Minibinder variants against a DUF4399 domain-containing protein

The target is a DUF4399 domain-containing protein from Oxalobacteraceae.

Target sequence: MTPLASRLIQTLFCSAVLLASAASVTSAARAAEPSVSFTAPMDGATVTSPFDVKFAVSGMEIKPLGDMTPNTGHHHLLINAGPIPKGAPIPMDDTHLHYGKGQTEAKITLPPGKYALTMQFGDGAHQSYGPAMSKTINITVK

Starting binder sequence: NEIERRRRELIKEIKELYEEIEKNKGKFSEKLFNLIKRFHELVVKLIRKKGKLSVNRLEDQVLILKEAKEGKVMEEFMRAIIPQMATLIQ

This is the structural model for those sequences.
């Protein structure tokens, strides 16, 4: 009587514990995805120069240029340019604006026209974190 | 004009920052100082090249040299940035 009932209870108990452990690992992995975004302007917005651009990062920390701490960096604003491949240096020309003090906003002047603005996060030496750490919006300047 | 005045101010500041670093080079390891010197040589060459450094990029060079003067620049950073600067001269 006793040995059979005890074995069934122990088996059920062990199975429940294993399932709970697996669920916890899965939940933690999903919650850790880093990202960047524009908080202004909105995608599709029409703006007049000069206009505010505001940036946000999640899952990484902002540090100034020269700080090589892993999972830290700063924002680059790319004008009519797409995301930079992971590990590649972000170009240093006039269409790749740099916010190396860790700024999270800037005032931008552009001629009237349509623009793709890409926010690219890069490390302390301007090396891209890749398309996963980028966001592109389309705006019109009038 | 205002853009050219700002450029001249930044170029002057770059020169002054490097002169201060060189004067105090004993505060740096020999390897790190030689990298900062190489970086500065590339900056001077890019300033001489027409249109290679905008005001936004000159501000970056000032910031890098300010951080170097304060002892906050790592050898790893200088080794990563120098090839990027050299490519722009080509």
């Amino acid at each position: 009587m006793t040995p059979l009932a005890s074995r069934l209870i122990q088996t059920l108990f062990c199975s429940a514990v294993l399932l709970a452990s697996a669920a916890s690992v899965t939940s933690a992995a999903r919650a850790a995805e880093p990202s960047v975004s524009f908080t202004a302007p909105m995608d599709g917005a029409t703006v007049t120069s000069p206009f505010d651009v505001k940036f946000a990062v999640s899952g990484m920390e902002i540090k100034p240029l020269g700080d090589m701490t892993p999972n830290t960096g700063h924002h680059h604003l790319l004008i009519n340019a797409g995301p930079i491949p992971k590990g590649a240096p972000i170009p240093m020309d006039d269409t790749h604006l740099h916010y190396g003090k860790g700024q999270t906003e800037a005032k931008i002047t552009l001629p009237p026209g349509k623009y793709a603005l890409t926010m690219q996060f890069g490390d302390g030496a301007h090396q891209s974190y890749g398309p996963a750490m980028s966001k592109t919006i389309n705006i019109t300047v009038k | 004009n205002e853009i050219e005045r700002r450029r001249r101010e930044l170029i002057k500041e770059i020169k002054e920052l490097y002169e201060e670093i060189e004067k105090n080079k004993g505060k740096f390891s020999e390897k790190l100082f030689n990298l900062i010197k190489r970086f500065h040589e590339l900056v001077v060459k890019l300033i001489r090249k027409k249109g290679k450094l905008s005001v936004n990029r000159l501000e970056d060079q000032v910031l890098i040299l300010k951080e170097a003067k304060e002892g906050k620049v790592m050898e790893e950073f200088m080794r990563a940035i120098i090839p990027q600067m050299a490519t722009l001269i080509q």

All structures and effects here come from comparing computed models of the complex, and none is measured.

1. The first change is A80K, in binder helix 4, where alanine only grazes target A125 and Q127. The predicted effect on binding is favorable, and A80K enters the baseline. The lysine lies against target M68 and A125, while binder L63 loses target K101. The longer side chain probably reaches surface that alanine cannot.

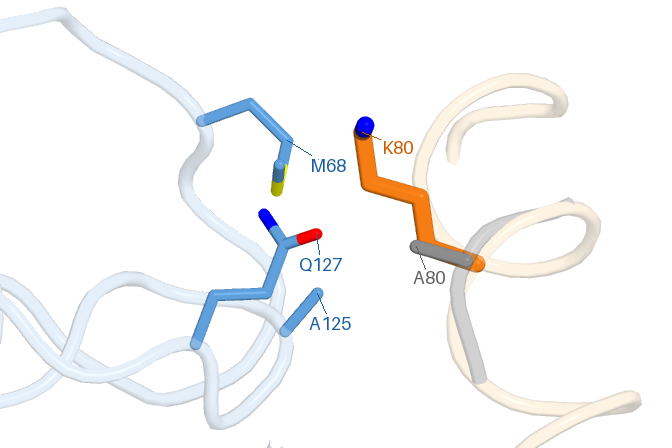
A80K with target M68, A125 and Q127; the old side chain is gray, the new one orange and the target residues blue. Each close-up shows one of several predicted models, with close polar atoms joined by dashes; the text goes by what most predictions agree on, which may be fewer bonds.

2. E67R replaces a helix 3 glutamate that has no consistent contact with the target. The verdict is improved predicted binding, and the change is kept. The arginine rests on target P64 and hydrogen-bonds to the L65 backbone, likely anchoring the helix to this loop. Binder L63 also gains target G100 and K101, and binder K80 gains target Q127.

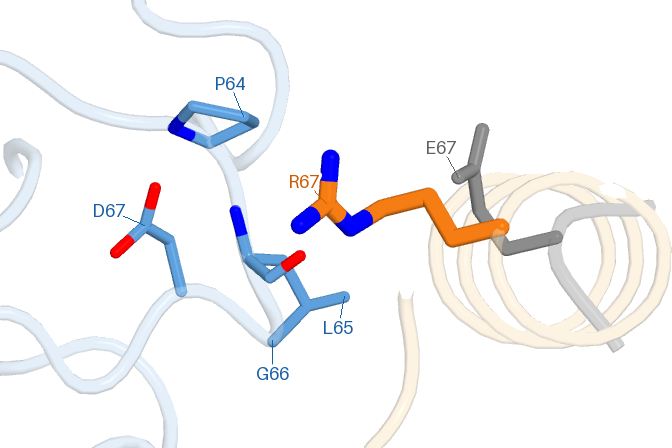
E67R with target P64, L65, G66 and D67.

3. L88A shortens a helix 4 leucine that sits against target M92. In this model, the binder appears about as good at binding as before, and the baseline stays. Alanine hardly reaches M92, and binder K80 and Q84 lose target Q127 and M92, respectively. The leucine's bulk seems dispensable.

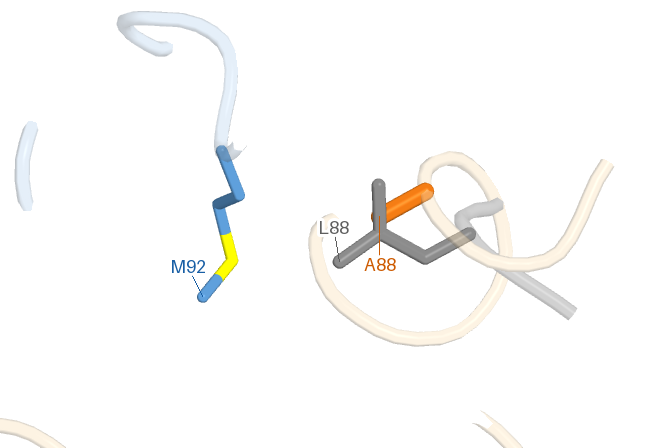
L88A with target M92.

4. Q84M changes a helix 4 glutamine that touches target P89 and M92 and hydrogen-bonds to the A125 backbone. This binder is predicted to bind far more weakly than the baseline and is dropped. Methionine keeps P89 and M92 and adds target H126, but loses the hydrogen bond, which extra packing apparently cannot replace.

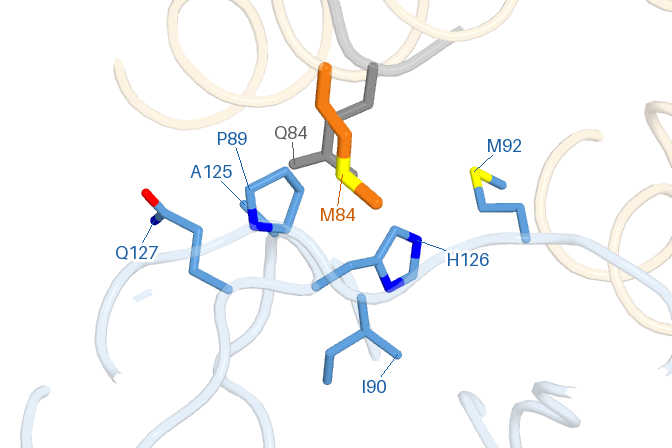
Q84M with target P89, M92, A125 and H126.

5. K80E reverses the charge of the lysine lying against target M68, A125 and Q127. The change destabilizes the modelled complex, so lysine stays. Glutamate retains only A125, and binder Q84 loses target M92. The shorter chain probably covers less of this patch, though charge may also matter.

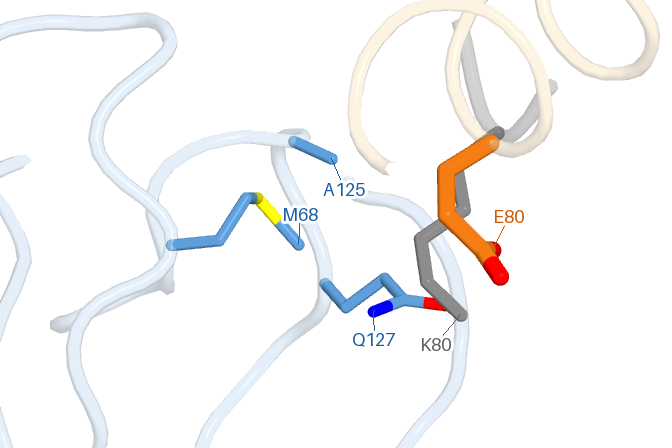
K80E with target M68, A125 and Q127.

6. S54R replaces a binder loop serine that just brushes target D94. What this does to predicted binding is weaken it, and serine stays. Arginine forms a salt bridge with D94, but binder R57, I81 and Q84 lose their packing against target H98, H126 and M92, respectively. Those losses may outweigh the new charge pair.

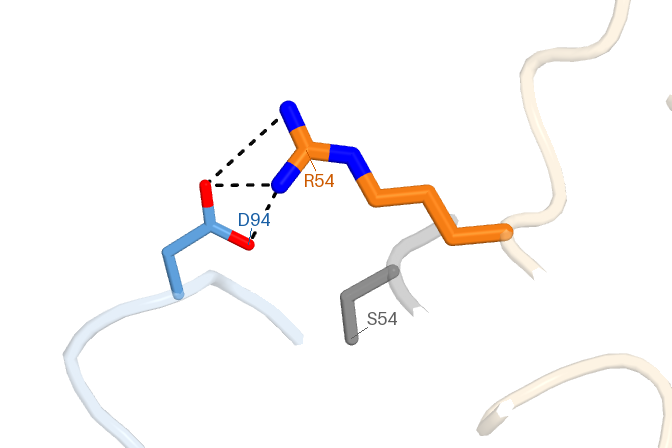
S54R with target D94.

7. R57M changes a helix 3 arginine that hydrogen-bonds to the backbone of target P91 and H96 and leans on M92 and H98. The predicted effect is strongly favorable, and R57M joins the baseline. Methionine gives up those bonds and packs against target M92 and D93. Binder D60 moves its hydrogen bond from target H98 to H126 and leaves target L65, while binder K80 leaves target Q127. A neutral, flexible chain may fit beside M92 without the cost of partly burying a charge.

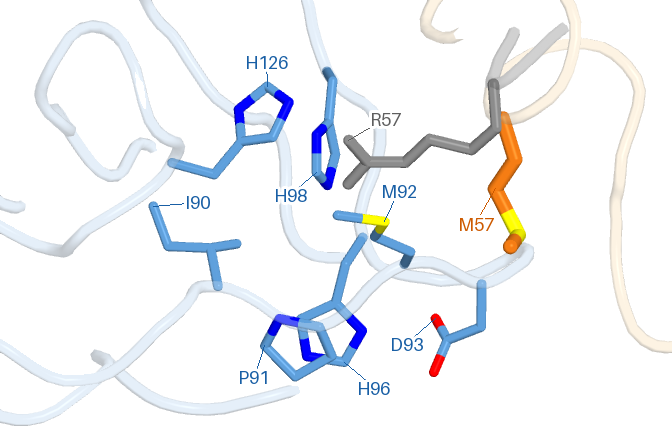
R57M with target P91, M92, D93, H96 and H98.

8. F77Q replaces a helix 4 phenylalanine nestled among target L65, G66, M68, G124 and A125. The verdict is greatly reduced predicted binding, and the baseline stands. Glutamine touches only G66. The ring likely bridges two target loops with a broad nonpolar face that a polar amide cannot supply.

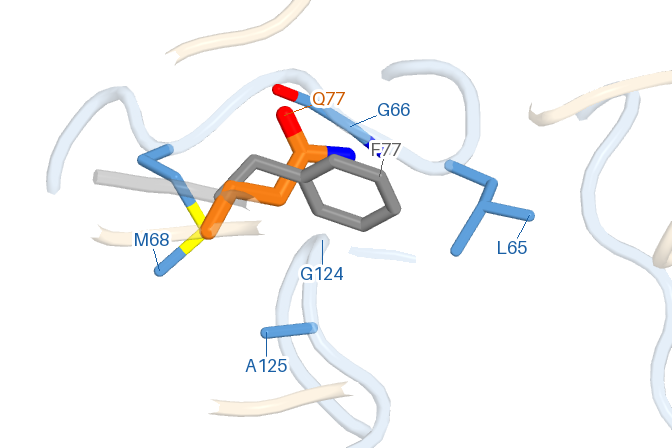
F77Q with target L65, G66, M68, G124 and A125.

9. This trial combines K72R and Q84V. Binder K72, in a loop, skims target G66, while binder Q84 contacts target P89 and M92 and bonds to the A125 backbone. In this model, the pair appears to leave the binder far worse at binding, and neither is kept. Arginine still only skims G66, and valine keeps only M92, although binder D60 gains target L65 and binder I81 gains target A125 and H126. The lost hydrogen bond is a plausible cause, given trial 4, but the two changes are not separated.

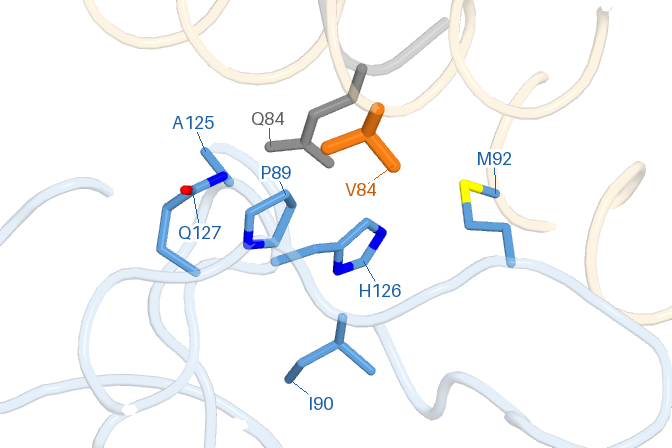
Q84V with target P89, M92 and A125.

10. Q61F replaces a helix 3 glutamine in marginal contact with target M92. This binder is expected to bind about as strongly as the baseline, which is retained. The ring's contact is just as marginal, though binder K80 regains target Q127. Position 61 seems poorly placed to make use of more bulk.

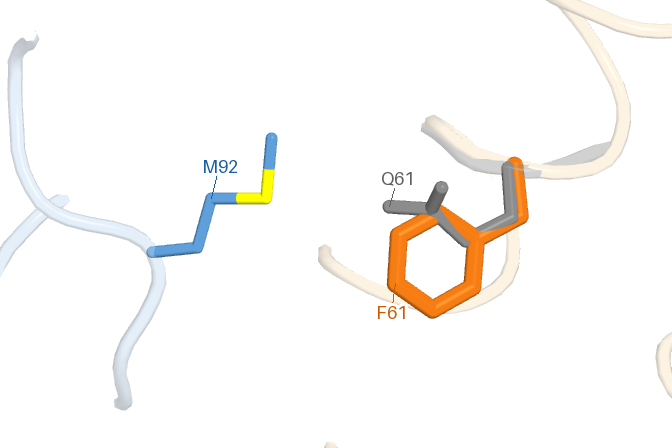
Q61F with target M92.

11. Q84L swaps the glutamine that meets target P89, M92 and the A125 backbone for leucine. The change destabilizes the predicted complex and is set aside. Leucine contacts target M92 and H126, and binder K80 gains target Q127. Like methionine and valine, leucine lacks the hydrogen bond to A125, which suggests that this position needs its polar amide.

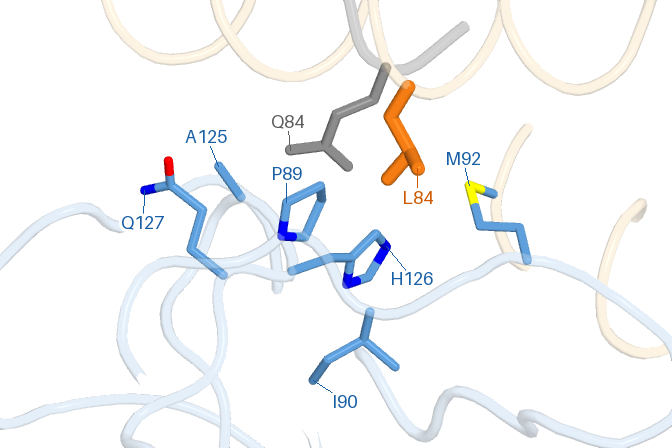
Q84L with target P89, M92, A125 and H126.

12. M85V and L88A together shrink two helix 4 residues that rest on target M92. Their effect is to strengthen predicted binding, and both enter the baseline. Valine and alanine each still contact M92, and binder M57 gains target H98. Smaller side chains may let the helix settle more closely around M92. L88A alone is neutral on an earlier baseline and M85V is not tried alone, so the gain could come from valine or from the combination.

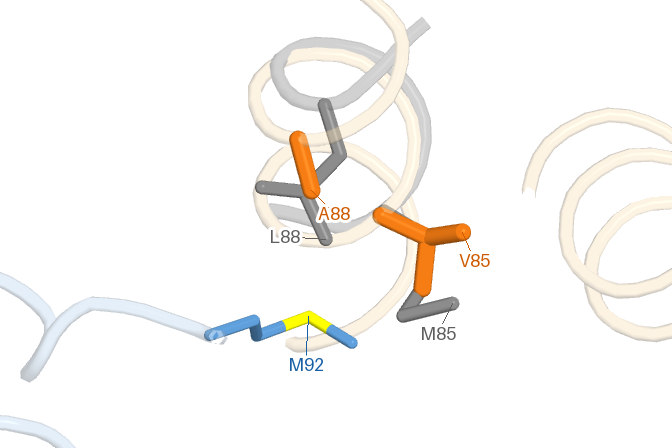
M85V and L88A with target M92.

13. I81F enlarges a helix 4 isoleucine that lightly touches target A125 and H126. The predicted effect is unfavorable, so isoleucine stays. The ring packs against both, but binder D60 switches its hydrogen bond from target H126 to H98 and picks up L65. Binder M57 and K80 lose target H98 and M68, respectively. The added bulk probably disturbs its neighbors.

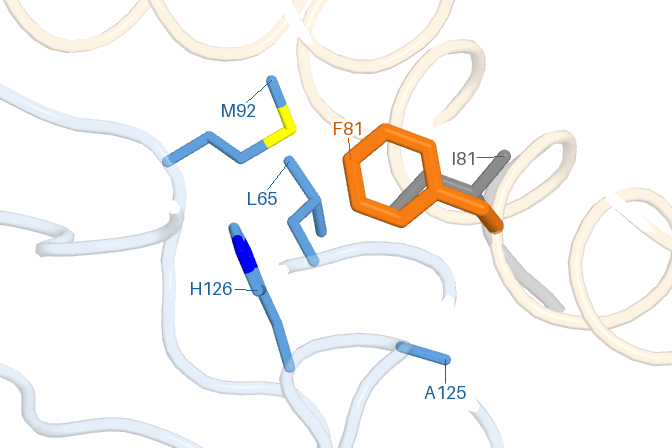
I81F with target L65, M92, A125 and H126.

14. L63F changes a helix 3 leucine lying against target L65, G100 and K101. The verdict is essentially unchanged predicted binding, and leucine stays. Phenylalanine keeps those partners and adds target P64. Binder I81 gains target H126, while binder F77 loses target L65, so the gains and the loss may cancel.

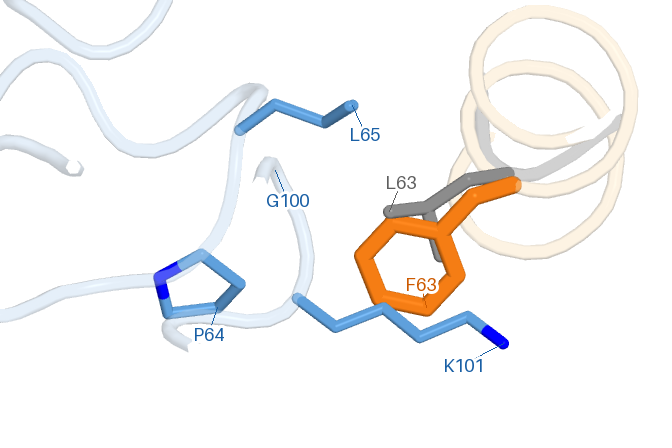
L63F with target P64, L65, G100 and K101.

15. E76H replaces a helix 4 glutamate that leans on target M68. In this model, the binder appears no better or worse at binding, and the baseline holds. Histidine makes the same contact, suggesting that it does not depend on a negative charge.

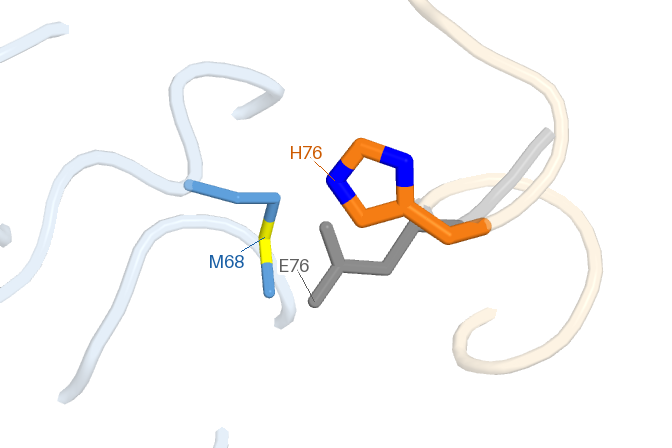
E76H with target M68.

16. N56S and Q61K both alter helix 3. Binder N56 touches target L97 and hydrogen-bonds to the H98 backbone, while binder Q61 grazes target M92. This binder is predicted to bind more weakly than the baseline and is dropped. Serine scarcely reaches L97 or H98, and lysine only grazes M92. Binder M57 loses target H98, and target M92 trades binder A88 for binder D60. The missing backbone bond is a likely cause, but neither change is tested alone.

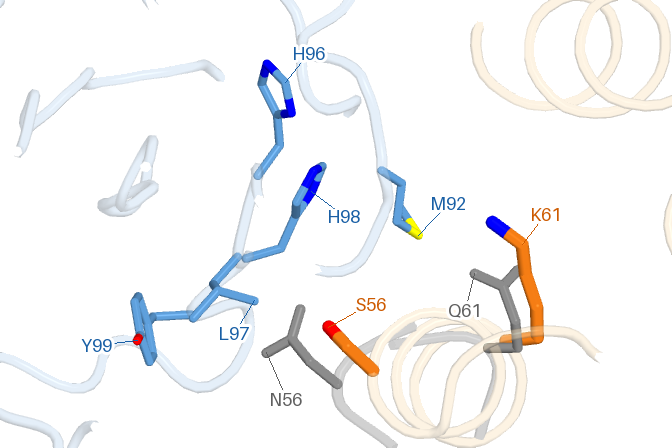
N56S and Q61K with target M92, L97 and H98.

17. L46F changes a helix 2 leucine at the fringe of target M92. The modelled complex is about as stable as before, and the change is not kept. Phenylalanine remains at the fringe, though binder I81 gains target H126. The position is probably too peripheral for a ring to help.

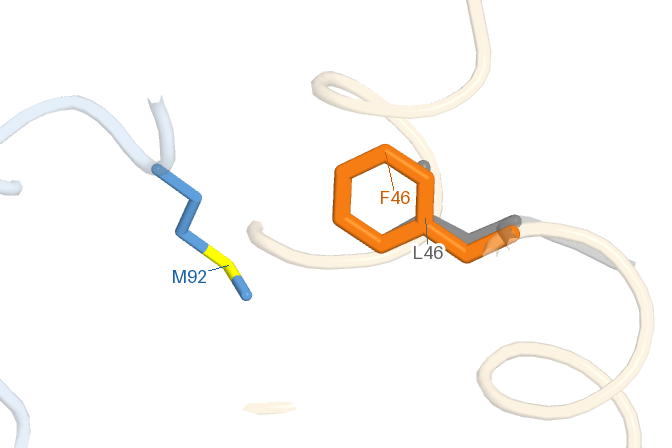
L46F with target M92.

18. M57R restores arginine where methionine now packs against target M92 and H98. The effect is to weaken predicted binding, so methionine stays. Arginine keeps only M92. Elsewhere, binder S54 and D60 gain hydrogen bonds to target D94 and H98, respectively, and binder I81 meets target H126. As in trial 7, a nonpolar side chain seems to suit this site better than a charged one.

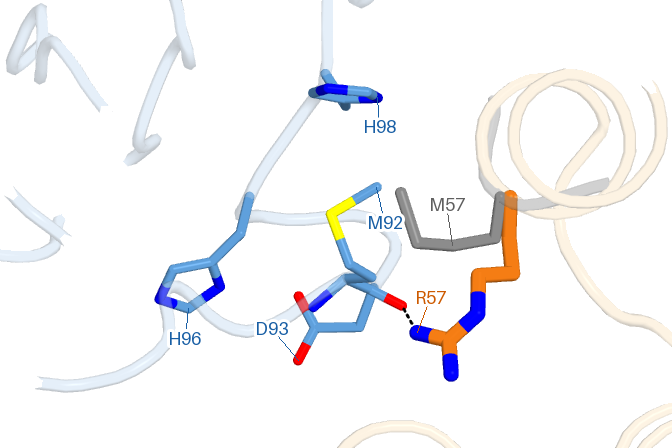
M57R with target M92, D93, H96 and H98.

The best design is the baseline from trial 12, carrying R57M, E67R, A80K, M85V and L88A. It is predicted to bind far better than the starting binder, and its interface is modelled with confidence.

Final binder sequence: NEIERRRRELIKEIKELYEEIEKNKGKFSEKLFNLIKRFHELVVKLIRKKGKLSVNMLEDQVLILKRAKEGKVMEEFMRKIIPQVATAIQ

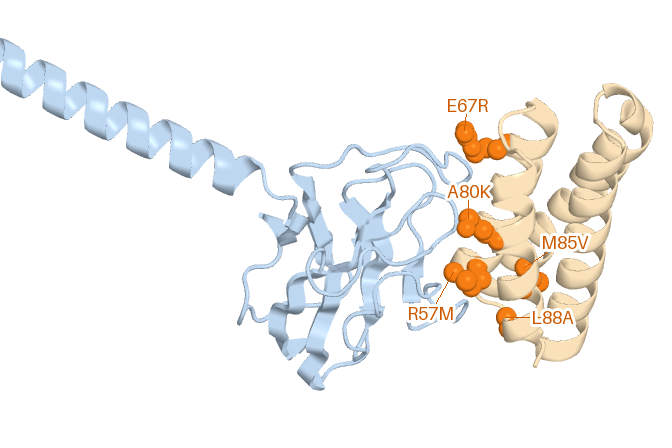
The whole final complex, with the target pale blue, the binder pale orange and side chains that differ from the start as orange spheres.

The predictions favor a binder whose helices 3 and 4 combine nonpolar packing with hydrogen bonds to the target backbone. The clearest preferences are an aromatic ring at binder 77, spanning the target loops around L65 and A125, glutamine at 84, bonded to the target A125 backbone, and methionine over arginine at 57, beside target M92 and H98. Long, basic side chains do well at binder 67, reaching target P64 and the L65 backbone, and at 80, covering target M68, A125 and Q127. Valine at binder 85 and alanine at 88 are favored as a pair against target M92. Binder N56 is probably worth keeping for its bond to the target H98 backbone, and binder D60 and I64 also contact the target but are not varied.

The predictions disfavor nonpolar replacements at binder 84, glutamine at 77, glutamate at 80, arginine at 54 and phenylalanine at 81, even where these add contacts. The single changes tried at binder 46, 61, 63 and 76 make little predicted difference.